# Substitutions in a minibinder against inorganic diphosphatase

The target is inorganic diphosphatase from *Plesiocystis pacifica*.

Target sequence: MRVEVPRGSFVKRRPDGSVDFVSPLPSPFDYGSIEDTLAPDGDPMDALILGRQRLVVGARVEVEVWGRVDMLDAGVPDPKCVCTIRGGGPPGERDWRRVWAFFARYVRLKSALNWVRGAARPTRLLGVTRHPRR

Starting binder sequence: SIWEKVKEELKRLYEEHREEIENDPIVKARYEALLEILEKQKGPKYDKVDESAFLAFLLALMMALLAKGKIKSPEEALKEMKRIYEKVFVN

Predicted starting complex, target first:
């Protein structure tokens, strides 16, 4: 996984350092993409990393996937992998509640902004799915 | 150009709401991010980036105005955001 938005940040940057996107809500998670994956929009899958680590933009870390956030952004599927650093162990119940709480708030804010810009298709949280431990 | 319209509206909003922009950390952070974009990222290929930064700034500003009672309701805040967005990006 490549880190694009360190925790507490609201600015997503491109590899050249330019601003790609400004989020209406700062993420309490490190955020980025899983290299060599494919999301519905043709880009690598978005991912968030749980835990207490301090990561910087451009860091590459190995992660384990524990679940998935499914949401719509103005009618477009925008799934996210829920991850930890490799060897960090499975997320706890508090972690899953924090994931849910953040995305529930995020989609409400994003829905308001989508309405402002004339994008009437739904913006909503579809669910947070936990993968079975094997 | 859309760049010029964003700059003009940002100047107007700053003069009208200087206190909220300078004294609210959330508003100030979005304002500064938007200024960085306007200074360093010019041209048509950045129109969507300008929109996200501008809307994030507007939302933060509207929430600060709501908290101070300068805007009466969330509905009025959304209407004002839409009016400003359309002035800048549609017209």

All structures and binding outcomes here are computed predictions, untested by experiment.

## Helix 3 and the surrounding interface

Round 1 combines p.Arg30Lys, p.Gln41Asn, p.Val49Tyr and p.Tyr85Glu in the binder. The variant ranks far lower than the start and is dropped. Originally, Val49 rests against target Val19 and Asp20, Gln41 hydrogen-bonds to the target Val19 backbone, and Tyr85 covers target Val116 and Arg117. The variant cannot be placed reliably, so its contacts offer no explanation.

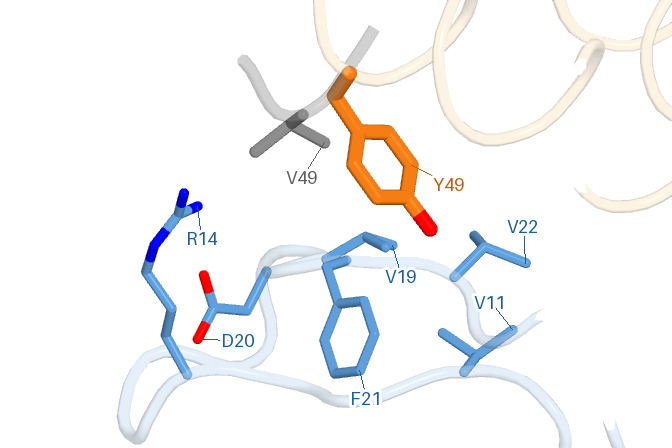
Binder p.Val49Tyr, with the old side chain gray, the new one orange, and target residues including Val19 and Asp20 blue. These views use one predicted model apiece and draw its polar contacts as dashes; the text counts only contacts that most of the models share.

Round 2 makes p.Asp50Tyr, which is predicted to improve binding and is carried forward. Neither side chain holds a lasting contact with the target. Binder Ala33 newly meets target Phe10, but the contacts do not reveal how the substitution helps.

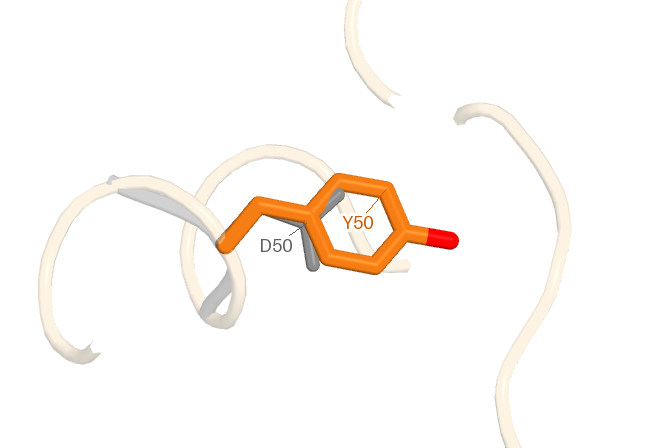
Binder p.Asp50Tyr, with no target residue near enough to draw.

Round 3 pairs p.Leu55Trp with p.Tyr85Glu. The result is expected to be a much weaker binder than the best design so far. Trp55 keeps target Leu113 and Arg117 and adds Val116, while binder Leu78 loses target Trp115. Glu85 still touches target Val116 and Arg117, but a carboxylate probably covers their nonpolar atoms poorly. Either substitution could be responsible.

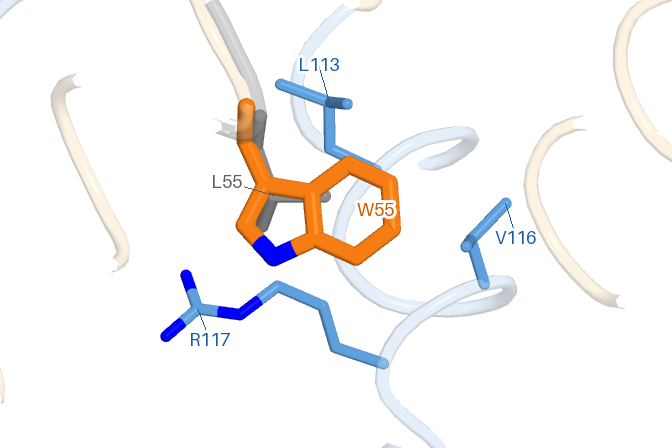
Binder p.Leu55Trp beside target Leu113, Val116 and Arg117.

Round 4 tests p.Glu36Gln, and predicted binding is essentially unchanged. The neutral amide gives up a salt bridge to target Arg13, suggesting that this pairing contributes little. The best design so far keeps Glu36, since a tie does not replace it.

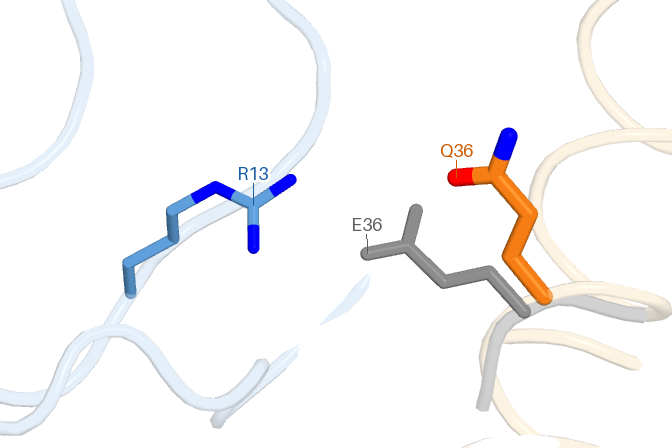
Binder p.Glu36Gln with target Arg13.

Round 5, with p.Ala56Ser and p.Glu80Ile, ranks about the same. Ser56 trades packing against target Val22 for a hydrogen bond to its backbone, plausibly an even exchange. Position 80 stays off the interface, and binder Lys82 loses touch with target Val116.

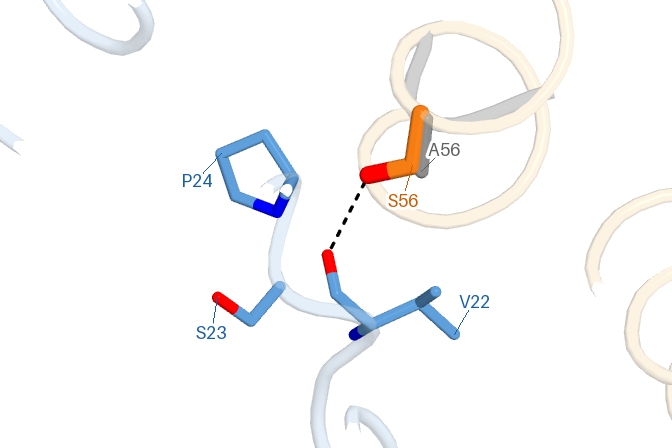
Binder p.Ala56Ser beside target Val22, Ser23 and Pro24.

Round 6 introduces p.Leu78Met, with little effect on predicted binding. Methionine lies against target Ala112 and Trp115 as leucine does, so either hydrophobic side chain seems to serve.

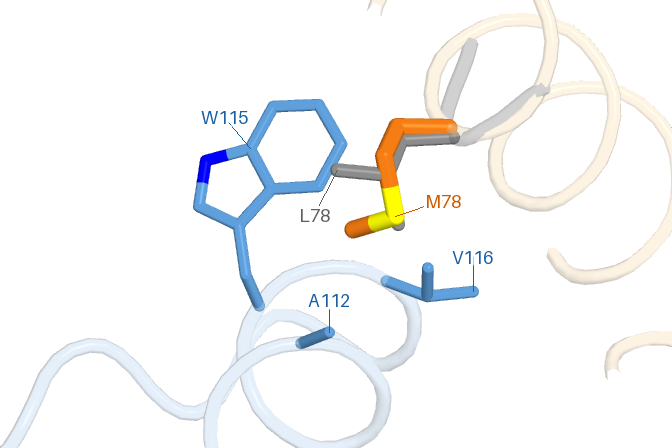
Binder p.Leu78Met near target Ala112, Trp115 and Val116.

## Around target Phe10 and Val22

Round 7 brings together p.Arg30Lys, p.Glu36Met, p.Leu55Gly and p.Lys82Met. The ranking hardly moves. Lys30 still meets target Phe10, Met36 forfeits the salt bridge to target Arg13, and Gly55 only grazes target Leu113. Met82 stays against target Trp115 without lysine's hydrogen bond to that backbone. The lost interactions appear dispensable, at least in this combination.

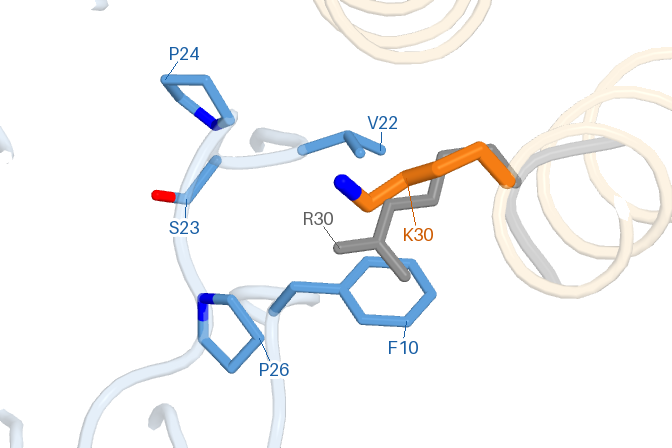
Binder p.Arg30Lys near target Phe10, Val22 and Pro24.

Round 8 applies p.Arg30Asp, p.Gln41Lys, p.Ser52Lys and p.Ala53Phe, which together are predicted to weaken binding greatly. The binder shifts, and its residues 29, 30 and 33 leave target Phe10. Lys52 gains a salt bridge to target Asp20, but positions 41 and 52 lose their hydrogen bonds to the target backbone, and Lys41 approaches the positive target Arg14. Repulsion and the bulk of Phe53 may both contribute.

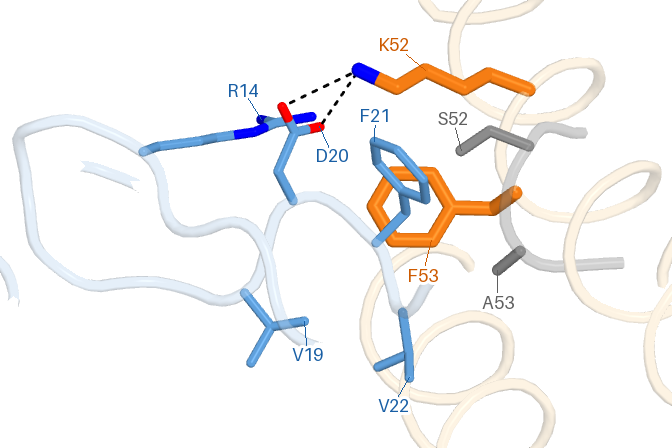
Binder p.Ala53Phe and p.Ser52Lys near target Asp20, Phe21 and Val22.

Round 9 pairs p.Arg30Tyr with p.Tyr46His. This variant is expected to be a stronger binder, and both substitutions are kept. Tyr30 retains target Phe10, adds Val22 and hydrogen-bonds to the Ser23 backbone. A ring tipped with a hydroxyl seems suited to this nonpolar patch edged by backbone. Position 46 only brushes target Arg14 before and after, making Tyr30 the likelier contributor, though it is not tested alone.

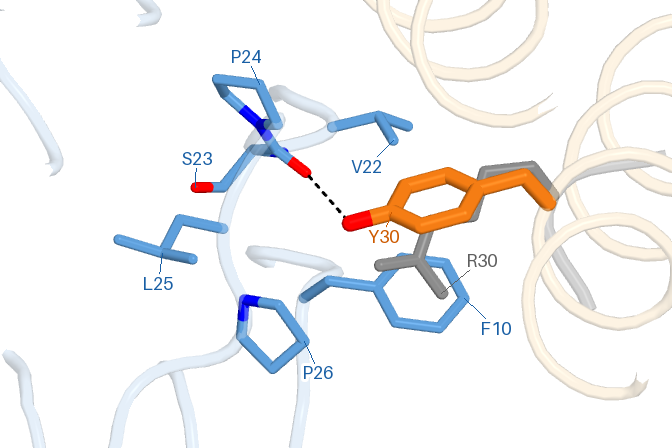
Binder p.Arg30Tyr near target Phe10, Val22 and Ser23.

Round 10 makes p.Tyr30Gln, p.Ile37Val, p.Leu55Phe and p.Leu59Ala, and ranks far lower. Gln30 preserves the hydrogen bond to target Ser23 but loses Val22, and Ala59 no longer reaches target Leu109 or Leu113. Val37 and Phe55 keep their predecessors' partners. Reduced hydrophobic packing may outweigh gains such as a salt bridge between binder Glu51 and target Arg117.

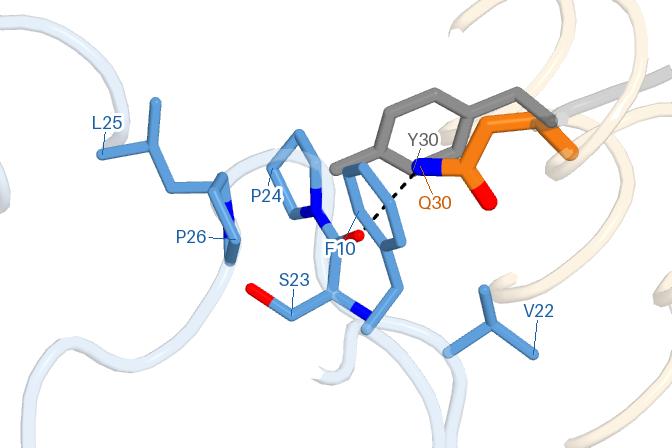
Binder p.Tyr30Gln near target Phe10, Val22 and Ser23.

## Helix 4 and the surface facing target Phe10

Round 11 tests p.Val90Asn, leaving predicted binding about level. Neither residue engages the target consistently, which probably explains why polarity matters little here.

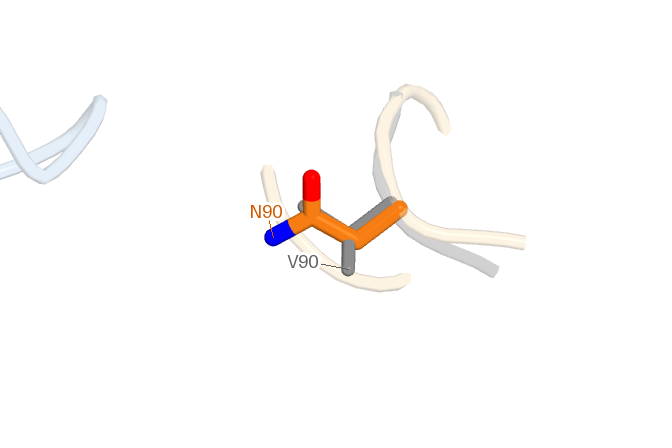
Binder p.Val90Asn, with no target residue within drawing range.

Round 12 combines p.Tyr30Leu, p.Val49Ala, p.Lys82Phe and p.Tyr85Asp. The set is predicted to impair binding severely. Leu30 keeps only target Phe10, which binder Ala29 and Ala33 both leave. Ala49 loses target Asp20, and Phe82 loses target Trp115. New salt bridges from binder Asp85 and Glu51 to target Arg117 apparently cannot compensate.

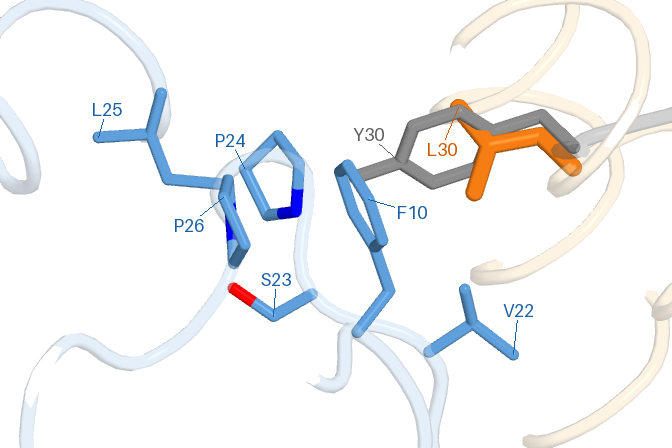
Binder p.Tyr30Leu near target Phe10, Val22 and Ser23.

Round 13 introduces p.Ala29Ser and p.Met81His, ranking alongside the best design so far. Serine, still small, maintains the contact with target Phe10, and histidine takes over methionine's contact with target Val116. Both sites seem to accept some polarity.

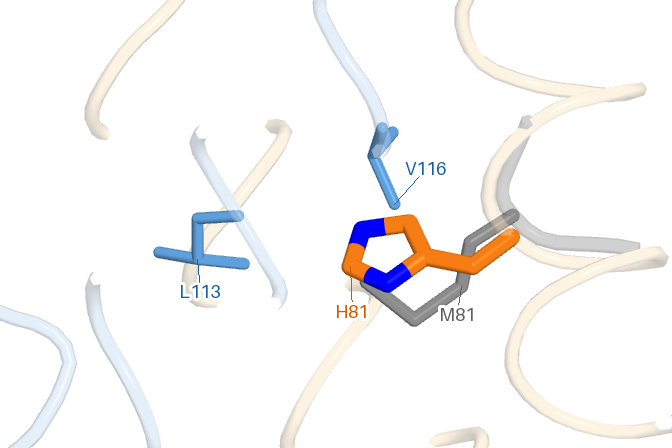
Binder p.Met81His beside target Leu113 and Val116.

Round 14 applies p.Ala29Asp, p.Ile37Gly, p.Ala56Val and p.Met63Phe. A far weaker binder is expected. Asp29 and Gly37 lose target Phe10 and Val19, respectively, while Phe63 remains peripheral. Val56 presses more closely on target Val22 through Pro24, yet binder Ser52 loses target Phe21 and its hydrogen bond to Val22. The larger residue at 56 might prop the surfaces apart, although the effects cannot be separated.

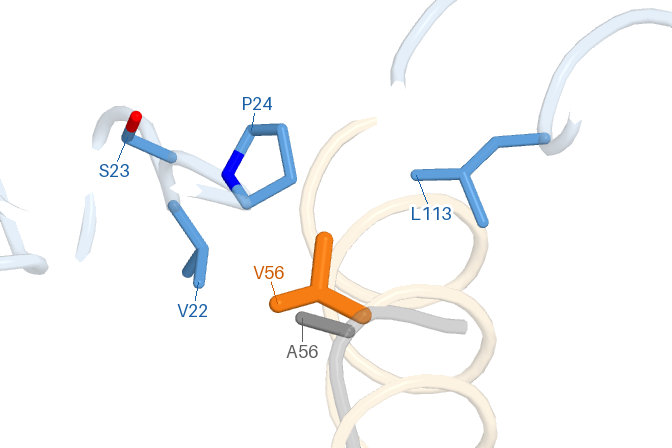
Binder p.Ala56Val beside target Val22, Ser23 and Pro24.

Round 15 makes p.Ala29Ile alone and is predicted to weaken binding sharply. Despite its larger hydrophobic surface, isoleucine loses alanine's contact with target Phe10. Given the serine and aspartate variants, the site probably has room only for a very small side chain.

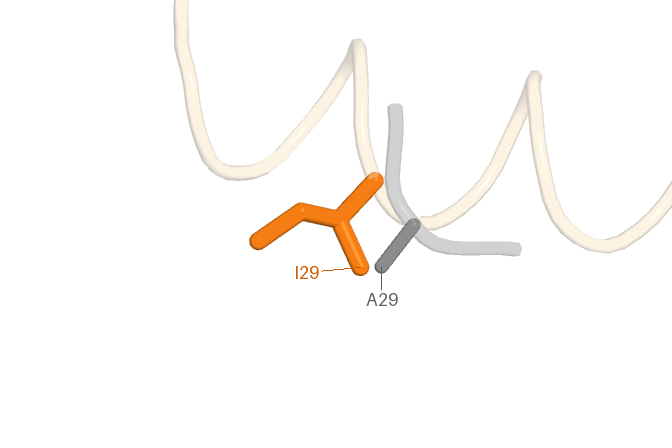
Binder p.Ala29Ile, with the old binder overlaid on the new pose and no target residue close enough to draw.

Round 16 tests p.Met81Ile, and the rank is much the same. Ile81 still contacts target Val116, suggesting tolerance of several shapes. Elsewhere, binder Glu51 gains a salt bridge to target Arg117 as binder Leu78 leaves target Trp115.

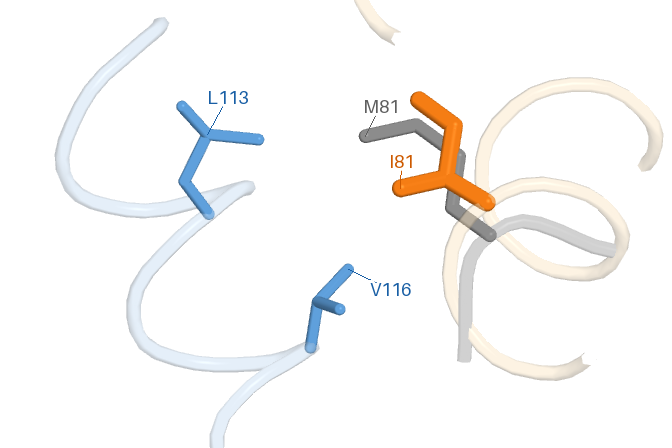
Binder p.Met81Ile beside target Leu113 and Val116.

## The target strand at Val11 and Arg13

Round 17 combines p.Ala33Glu, p.Glu36Arg, p.Met63Arg and p.Arg83Lys. The set is predicted to strengthen binding, and all four are carried forward. Glu33 keeps alanine's contact with target Phe10, extends to Val11 and forms a salt bridge with Arg13. Binder Arg36 and Lys83 make no persistent contact, and Arg63 only skims target Leu109. This points to position 33 without isolating it.

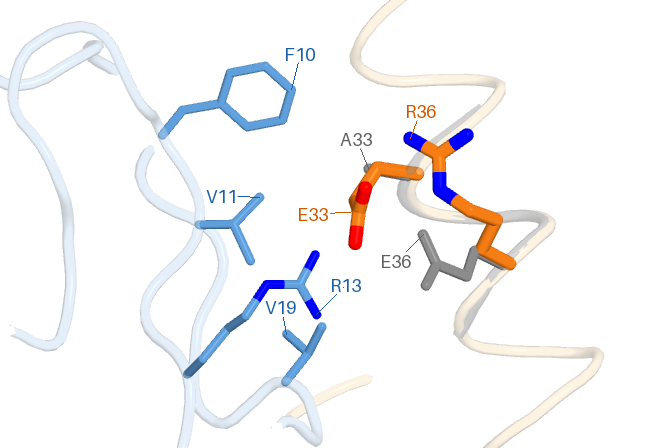
Binder p.Ala33Glu and p.Glu36Arg near target Phe10, Val11 and Arg13.

Round 18 introduces p.Glu33Val, with no appreciable change in predicted binding, so Glu33 stays. Valine contacts target Phe10 and Val11 but cannot pair with Arg13. Reaching target Val11 may therefore matter more than the salt bridge.

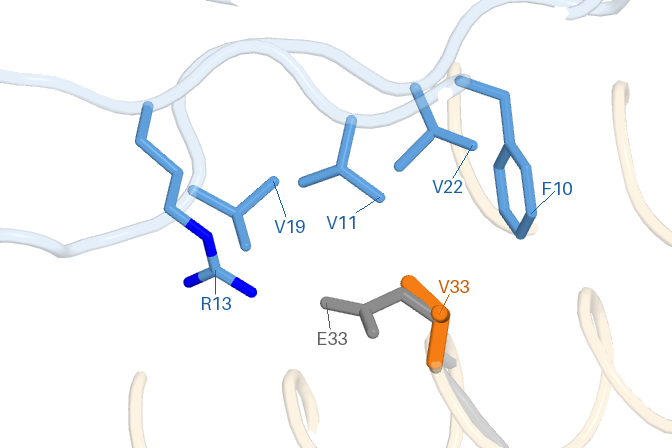
Binder p.Glu33Val near target Phe10, Val11 and Arg13.

Round 19 applies p.Glu33Arg, p.Ala53Glu, p.Ala56Leu and p.Lys82Ala. The variant ranks far lower. No reliable binding arrangement emerges, so explanations are tentative. Arg33 could repel target Arg13, glutamate's former partner, while Glu53 and Leu56 could crowd target Val22 where alanines fit.

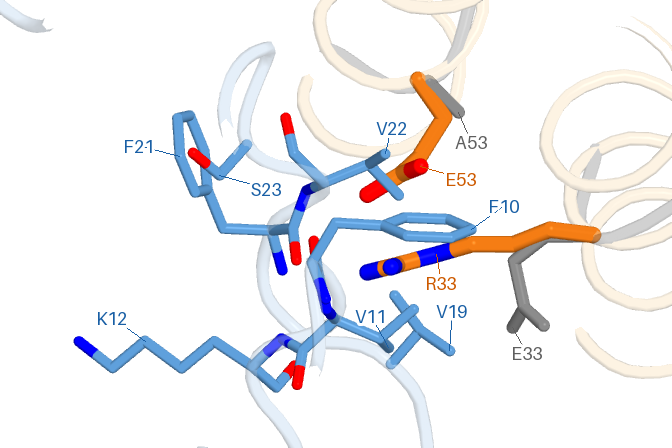
Binder p.Glu33Arg and p.Ala53Glu, overlaid on the earlier design's pose, near target Phe10, Val11 and Val22.

## The whole interface

The best design overall comes from round 17 and ranks far higher than the start, with a confidently predicted interface. It carries p.Arg30Tyr, p.Ala33Glu, p.Glu36Arg, p.Tyr46His, p.Asp50Tyr, p.Met63Arg and p.Arg83Lys.

Final binder sequence: SIWEKVKEELKRLYEEHREEIENDPIVKAYYEELLRILEKQKGPKHDKVYESAFLAFLLALMRALLAKGKIKSPEEALKEMKKIYEKVFVN

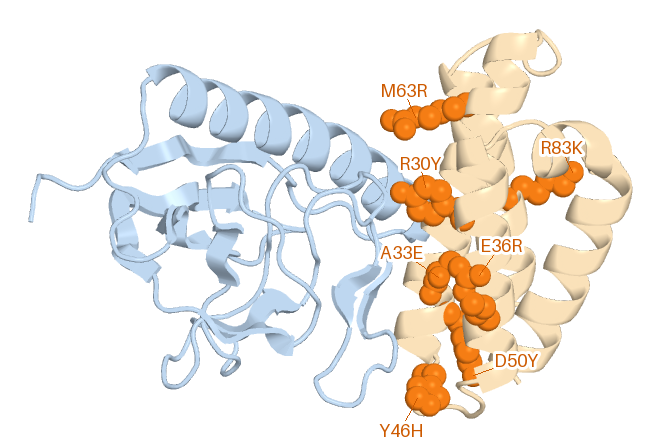
The final complex, with the target pale blue, the binder pale orange, and side chains that differ from the start as orange spheres.

The predictions favor a close fit around target Phe10. In the binder, that means a very small residue at 29, tyrosine at 30 to reach target Val22 and the adjacent backbone, and glutamate or valine at 33 to reach target Val11. Binder Tyr50 is also favored, for reasons the contacts leave open.

Along target Val19 to Val22, the favored designs retain hydrophobic Ile37 and Val49, small Ala53, and Gln41 and Ser52 as hydrogen-bond partners for the target backbone. Against the target helix from Leu109 to Arg117, they retain the packing of Leu59 and Tyr85. Support for these binder residues comes only from combined substitutions. Binder positions 78, 81 and 82 accept some variety.

The clearest thing to avoid is bulk at binder position 29. Larger residues at 53 or 56, aromatics at 55 and acids at 85 also merit caution, since they appear only in combinations that rank far lower. Overall, the predictions favor preserving snug packing over trading it for salt bridges.